Editing a minibinder against ribosomal protein bS16

The target was small ribosomal subunit protein bS16.

Target sequence: MVTIRLARGGSKKRPFYHLTVTNSRNARDGRFVERIGFFNPVATGGEVRLSVDQERATYWLGQGAQPSERVAQLLKDAAKANA

Starting binder sequence: PNFRDLFGIDIDGIDVDELSEDELEEAIDLADEALEKLEAVKANGGKDKDLSIKEINSLFNFVENLIFDLYERLVEVRKASQ

The predicted pose of the binder on its target:
């Protein structure tokens, strides 16, 4: 089962989350398949809050990837901004 | 969800609106730790905790929702203190 979920990055004071595609068939490895974007929840000024590679996101969603509830909302927000 | 019994992480009953700025930051640290623990459990197929894939995905969903709620509130609290 392929999912899209948040993976914590950044530093403690500068939080940052990757949008990562993962495959549960490789549960032992825990490795992600692809990073398709990022989310900076505390973005200020000229910092980018949300960035998604729309081509890759569309591809994985079309393959049946299951985003978590909040990631699905982020993907919709990013798609709307590009439209 | 039962993160306290599963992982010793006390995030199950957090009321985001009742937390101070310092408490929000601490709760975010706990939620990030919970996310890391879930990634490790998923990598082991849920065997160490006797969890199904469906249960693991539900726990991921809970933690991610909490993270969003914590940051949303943190930004509000920081703005109010300006």
């Amino acid at each position: 089962m392929v999912t899209i979920r948040l993976a914590r990055g950044g530093s403690k004071k500068r939080p940052f989350y990757h949008l990562t595609v993962t495959n549960s068939r490789n549960a032992r490895d825990g490795r992600f398949v692809e990073r398709i974007g990022f989310f900076n929840p505390v973005a200020t000024g000229g910092e980018v809050r949300l960035s998604v590679d729309q081509e890759r996101a569309t591809y994985w969603l079309g393959q049946g990837a299951q985003p978590s509830e909040r990631v699905a909302q982020l993907l919709k927000d990013a798609a709307k901004a590009n439209a | 969800p039962n993160f306290r019994d599963l992982f010793g992480i006390d995030i199950d009953g957090i009321d985001v609106d009742e937390l101070s700025e310092d408490e929000l930051e601490e709760a975010i640290d706990l939620a990030d730790e919970a996310l890391e623990k879930l990634e490790a459990v998923k990598a082991n197929g849920g065997k160490d905790k006797d969890l199904s894939i469906k249960e693991i995905n539900s726990l991921f969903n809970f933690v991610e929702n909490l993270i969003f709620d914590l940051y949303e509130r943190l930004v509000e609290v920081r703005k109010a203190s300006q």

Every structure and every effect on binding described here came from computation, with no experiment behind it.

The first mutant carried p.Phe68Trp. Phe68, on the binder's third helix, lay against the target's Leu6, Phe39, Arg70 and Leu74. This variant was predicted to bind worse, and the starting design remained the parent sequence. Trp68 kept three of those partners but lost Leu6, perhaps because its larger ring fitted the site less closely.

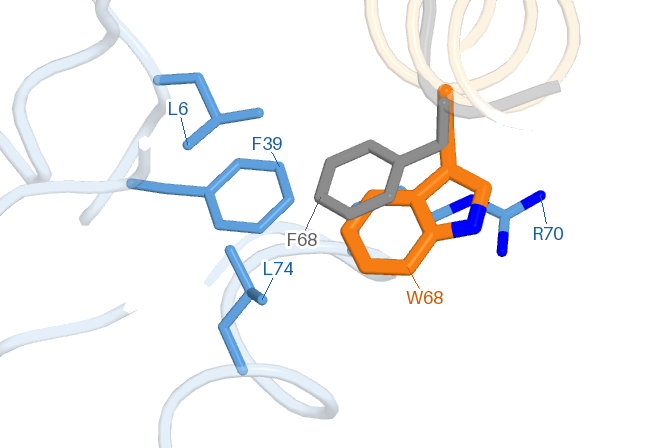
The p.Phe68Trp edit beside target Leu6, Phe39, Arg70 and Leu74, with the old side chain gray, the new one orange and target residues blue. The close-ups each come from a single predicted structure, whose polar contacts are dashed; the discussion ignores those that don't recur across predictions.

Next came p.Ile67Tyr, at a neighboring binder residue that rested on the target's Tyr17. This binder was expected to hold the target far less avidly than the parent sequence, and the edit was dropped. No reliable binding arrangement emerged, so crowding by the bulky ring could only be suspected.

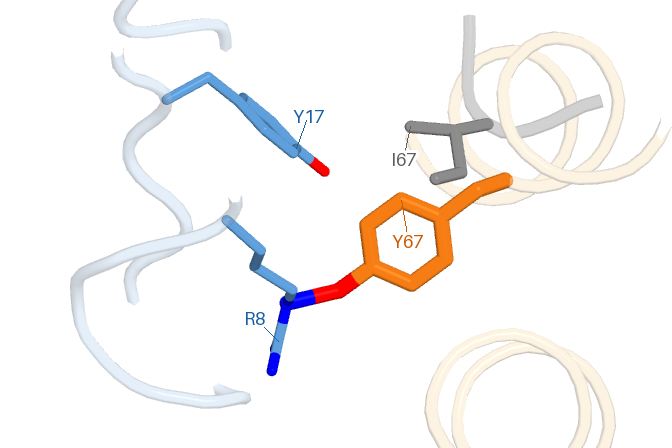
The p.Ile67Tyr edit with target Arg8 and Tyr17.

The edit p.Glu64Trp replaced a third-helix glutamate that touched the target's Leu6 and hydrogen-bonded to its backbone and to Ser68. The modelled complex was far looser than with the parent sequence, and Glu64 stayed. The mutant could not be placed with confidence. Tryptophan is large and cannot accept hydrogen bonds as a carboxylate does, which probably made it a poor substitute.

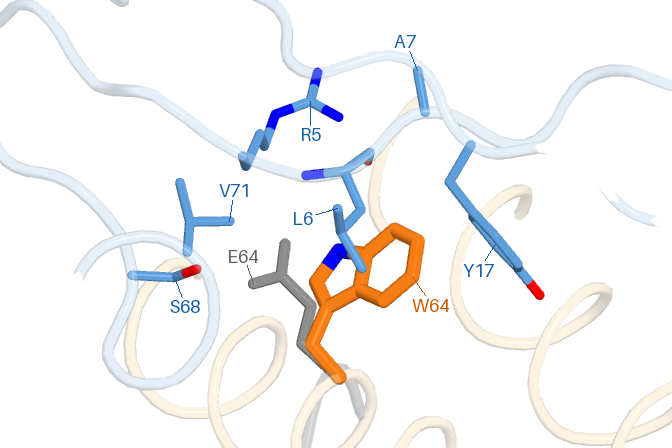
The p.Glu64Trp edit, laid onto the parent sequence's pose, near target Leu6 and Ser68.

With p.Ile67Leu, the binder's contact with target Tyr17 was varied again. Given this edit, the binder was predicted to bind better, and it became the parent sequence. Leu67 still leaned on Tyr17, while binder Glu64 gained a contact with target Arg70. Leucine has the size of isoleucine but branches farther from the backbone, which may have suited both the helix and the available space.

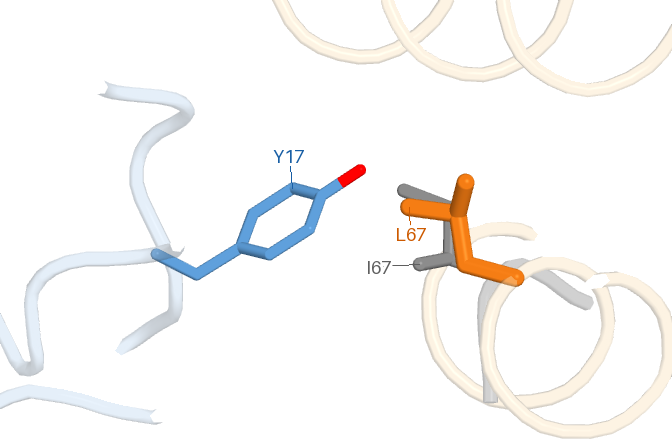
The p.Ile67Leu edit against target Tyr17.

The following mutant combined p.Asp32Trp, p.Ala43Val, p.Glu64Gln and p.Phe68Trp. On the binder's second helix, Asp32 formed a salt bridge with target Arg8 and a hydrogen bond with Tyr17, and Ala43 touched Ala27. Binder Glu64 and Phe68 both met target Leu6 and Arg70, among others. The computed affinity trailed that of the parent sequence by a wide margin, and nothing was kept. The complex was too uncertain to read. Removing two acids opposite a basic surface may have hurt, but the blame could not be divided.

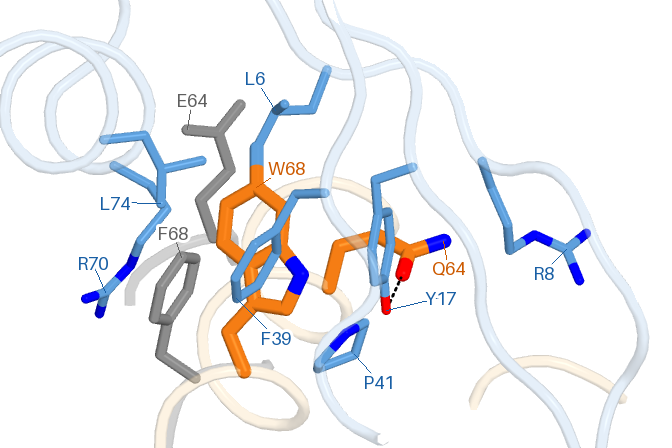
The p.Phe68Trp and p.Glu64Gln edits near target Leu6, Phe39, Arg70 and Leu74.

The edit p.Tyr71Phe removed a hydroxyl from the binder's third helix. Tyr71 lay among the target's Pro15, Tyr17, Pro41 and Val42 and hydrogen-bonded to Tyr17. According to the prediction, this made the binder better at holding the target, and the mutant became the parent sequence. The binder shifted, setting Phe71 against target Tyr17, Phe39 and Pro41. Binder Asp22 gained a salt bridge to Lys13 and Glu25 reached Lys12 and Lys13, while Lys42 and Phe60 left target Arg5. A purely nonpolar ring may have suited this patch, although the shift could also have contributed.

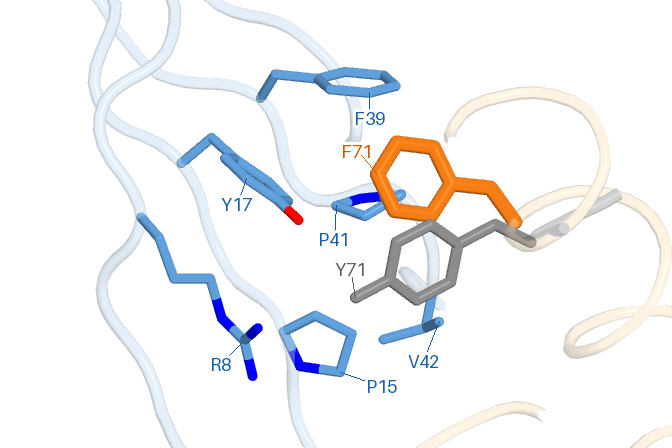
The p.Tyr71Phe edit among target Pro15, Tyr17, Phe39, Pro41 and Val42.

Then came p.Asp32Glu, p.Glu64Arg, p.Leu67Asp and p.Phe71Tyr together. Binder Asp32 paired with target Arg8, Glu64 hydrogen-bonded to Ser68 and the Arg70 backbone, Leu67 grazed Tyr17, and Phe71 sat in its nonpolar patch. This variant's predicted binding was far worse, and it was set aside. No dependable pose was found. A positive charge near target Arg70 and an acid in place of a nonpolar contact were both plausible liabilities.

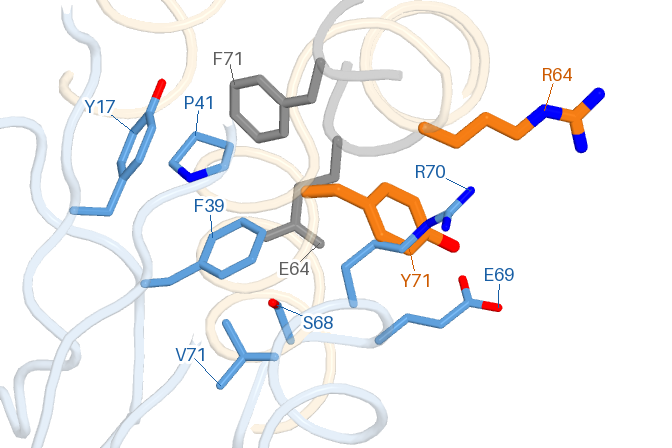
The p.Phe71Tyr and p.Glu64Arg edits, laid onto the parent sequence's pose, near target Tyr17, Phe39, Ser68 and Arg70.

Another mutant joined p.Asp29Asn, p.Glu39Asp, p.Glu64Ile and p.Asn65Leu. Binder Asp29 formed salt bridges with target Arg8 and Lys12, Glu39 formed one with Arg5, and Glu64 and Asn65 hydrogen-bonded around Arg70. This binder was expected to bind far less avidly than the parent sequence, which was retained. Its placement was unresolved, but the nonpolar side chains at 64 and 65 could not have supplied the earlier hydrogen bonds, a likely part of the cost.

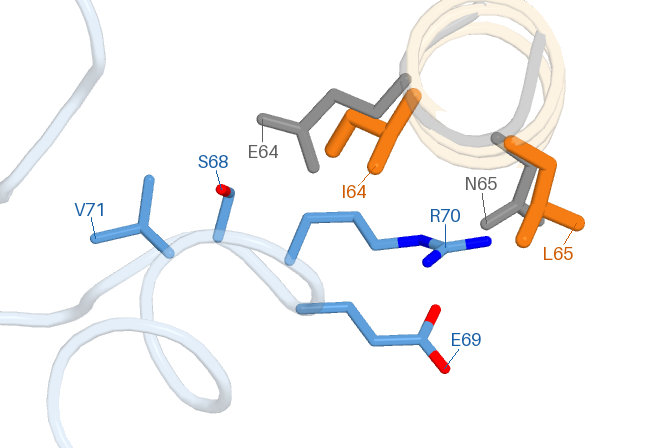
The p.Glu64Ile and p.Asn65Leu edits, laid onto the parent sequence's pose, beside target Ser68, Glu69 and Arg70.

The edit p.Phe71Ala removed the binder ring that touched target Tyr17, Phe39 and Pro41. The complex was computed to be far looser, so Phe71 stayed. Ala71 reached only Pro41, and although binder Leu67 settled more firmly on Tyr17, Asp22 lost its salt bridge to Lys13. A methyl group was probably too small to cover the patch.

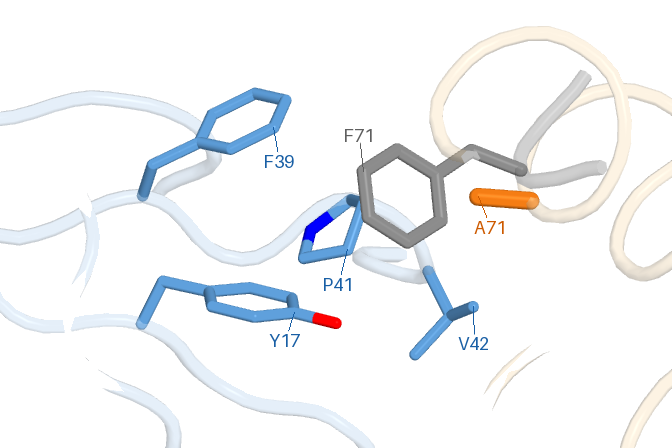
The p.Phe71Ala edit facing target Tyr17, Phe39 and Pro41.

The next mutant carried p.Glu25Thr, p.Ile28Phe, p.Asp29Asn and p.Glu39Asp, all on the binder's second helix. Glu25, Asp29 and Glu39 formed salt bridges with the target's Lys13, Arg8, Lys12 and Arg5 between them, and Ile28 touched Pro15. With these edits the binder was predicted to bind far worse, and none was adopted. The model gave no trustworthy complex. Lost negative charge or crowding near Pro15 might have been responsible.

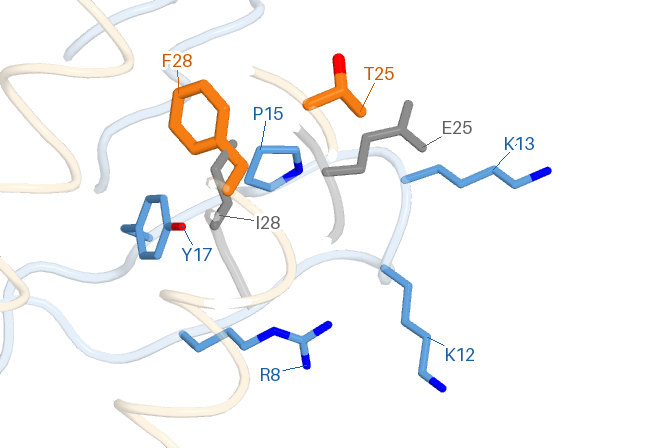
The p.Ile28Phe and p.Glu25Thr edits near target Lys12, Lys13 and Pro15.

The edit p.Ile53Met changed a third-helix binder residue with no lasting target contact. Its predicted affinity roughly equalled that of the parent sequence, which stayed in place. Met53 also kept clear of the target, which probably explained the indifference, although binder Ile28 slipped off target Pro15.

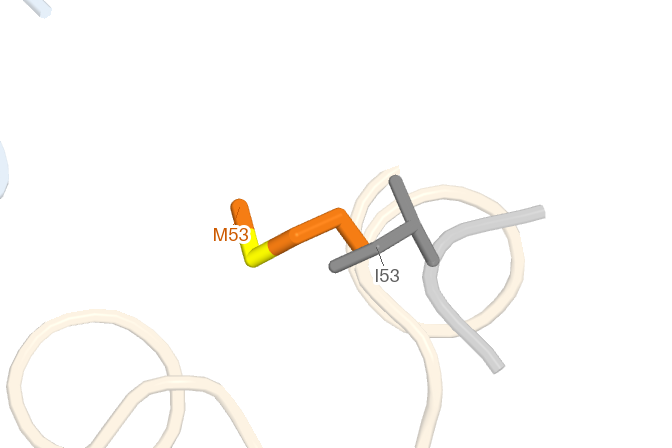
The p.Ile53Met edit, with no target residue close enough to be drawn.

With p.Glu64Asn, a shorter, neutral side chain replaced the binder's link to target Ser68 and the Arg70 backbone. According to the prediction, the binder became far worse at holding the target, and the edit was discarded. Asn64 only brushed Glu69 and Arg70. Binder Asn65 lost its hydrogen bond to Arg70, which instead met Asp32 and Leu35. Together with the tryptophan result, this suggested that the site needed glutamate's reach, its charge, or both.

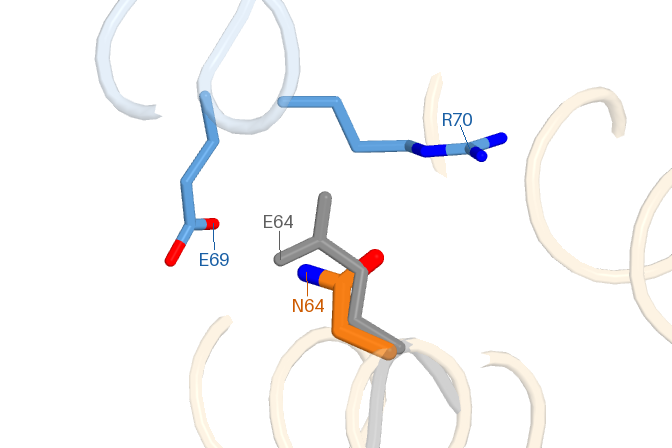
The p.Glu64Asn edit near target Glu69 and Arg70, with the old binder laid onto the new pose.

A further mutant combined p.Lys49Tyr, p.Asn65Ser, p.Phe71Tyr and p.Val75Ile. Binder Lys49, in a loop, had no steady partner, while Asn65 hydrogen-bonded to target Arg70, Phe71 met Tyr17, Phe39 and Pro41, and Val75 touched Val42. The modelled interface bound far worse, leaving the parent sequence unchanged. Tyr49 stayed away from the target, Ser65 kept the hydrogen bond, Ile75 just reached Pro41, and Tyr71 regained its bond to Tyr17. The binder shifted, losing its Lys13 contacts and returning Lys42 to the vicinity of target Arg5, where like charges may have repelled.

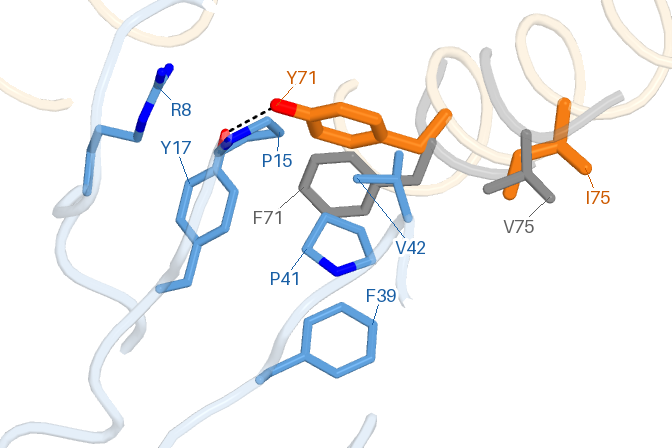
The p.Phe71Tyr and p.Val75Ile edits near target Pro15, Tyr17, Pro41 and Val42.

The edit p.Asp29Asn was then made alone, neutralizing the binder's salt-bridge partner for target Arg8 and Lys12. This binder was expected to bind about as avidly as the parent sequence, and Asp29 was retained. Asn29 hydrogen-bonded to Arg8 and the Lys12 backbone, perhaps compensating for the lost charge. Binder Asp22 and Glu25 also lost their salt bridges to Lys13, which hinted that these mattered little.

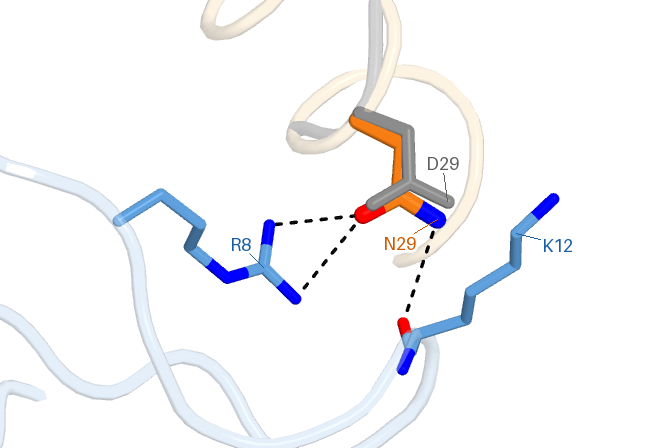
The p.Asp29Asn edit beside target Arg8 and Lys12.

Next were p.Glu25Asp, p.Lys54Asp, p.Phe71Tyr and p.Arg73Lys. Binder Glu25 touched target Lys12 and Lys13, and Phe71 touched Tyr17, Phe39 and Pro41, whereas Lys54 and Arg73 had no regular partners. The predicted complex was far looser than with the parent sequence, and the set was dropped. Asp25, Asp54 and Lys73 made no steady target contact. Tyr71 again bonded to target Tyr17, and the pose again shifted to put binder Lys42 near Arg5. That recurrence cast suspicion on the tyrosine, without isolating its share.

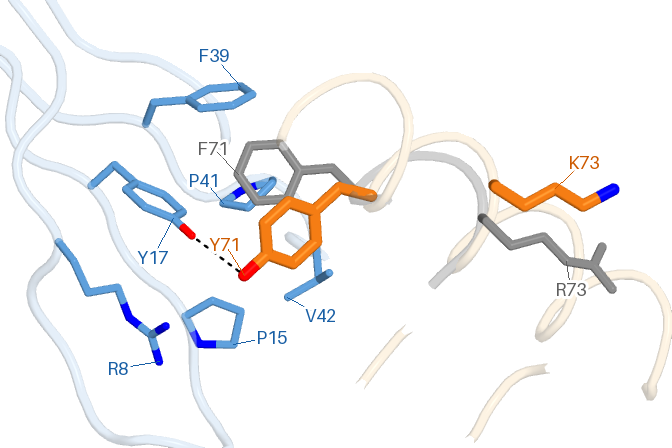
The p.Phe71Tyr and p.Arg73Lys edits, with target Pro15, Tyr17, Pro41 and Val42.

Another mutant brought together p.Lys42Glu, p.Ile53Met, p.Lys54Ala and p.Phe68Tyr. Binder Lys42, on the second helix, had no steady target contact in the parent sequence, nor did Ile53 or Lys54. Phe68 lay against target Leu6, Phe39, Arg70 and Leu74. Given these edits, the binder was predicted to bind better, and all were carried forward. In a shifted pose, Glu42 formed a salt bridge with target Arg5 and touched Ser24, Met53 skimmed both, Ala54 stayed clear, and Tyr68 kept Phe39 and Arg70. Binder Asn57 and Phe60 engaged Arg5 and Asn61 bonded to the Glu69 backbone, while the Lys13 contacts disappeared. Charge reversal opposite Arg5 was an attractive explanation, but no mutant tested it alone.

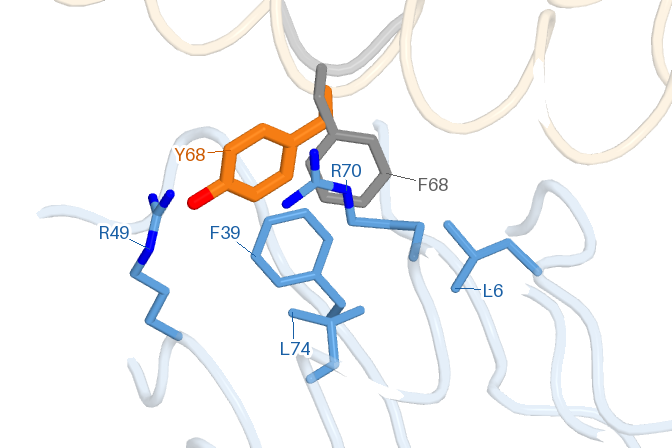
The p.Phe68Tyr edit near target Leu6, Phe39, Arg70 and Leu74.

That mutant was the best design overall, with a confidently modelled interface and predicted binding far better than at the start. It carried p.Lys42Glu, p.Ile53Met, p.Lys54Ala, p.Ile67Leu, p.Phe68Tyr and p.Tyr71Phe.

Final binder sequence: PNFRDLFGIDIDGIDVDELSEDELEEAIDLADEALEKLEAVEANGGKDKDLSMAEINSLFNFVENLLYDLFERLVEVRKASQ

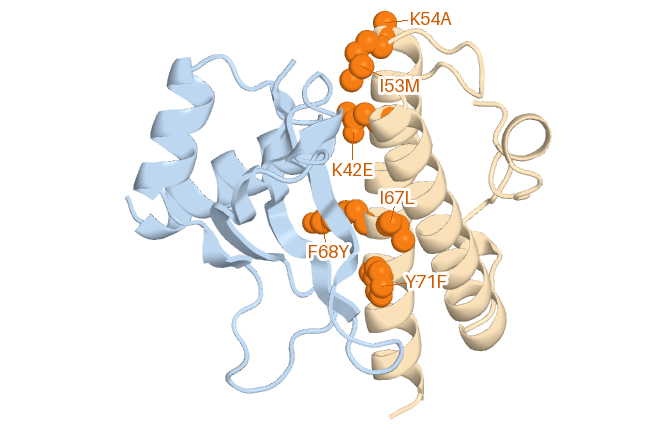
The whole final complex, with the target pale blue, the binder pale orange and the side chains that differ from the start as orange spheres.

Against this target, the predictions favored a binder with an acidic second helix and a third helix mixing hydrogen bonds with nonpolar contacts. Binder Asp32 and Glu42 faced target Arg8 and Arg5, though neither was tested alone, while position 29, near Lys12, accepted aspartate or asparagine. On the third helix, the clearest preferences were glutamate at 64 for target Ser68 and the nearby backbone, leucine at 67 against Tyr17, and phenylalanine at 71 over the patch around Tyr17 and Pro41. Position 68 carried phenylalanine or, in combination, tyrosine against target Phe39 and Arg70. Binder Asn57, Phe60, Asn61 and Asn65 added contacts around target Arg5, Glu69 and Arg70.

The predictions disfavored replacing Glu64, placing tyrosine at 67 or tryptophan at 68, and removing the ring at 71. Less directly, they also argued against tyrosine at 71 and a positive charge opposite target Arg5.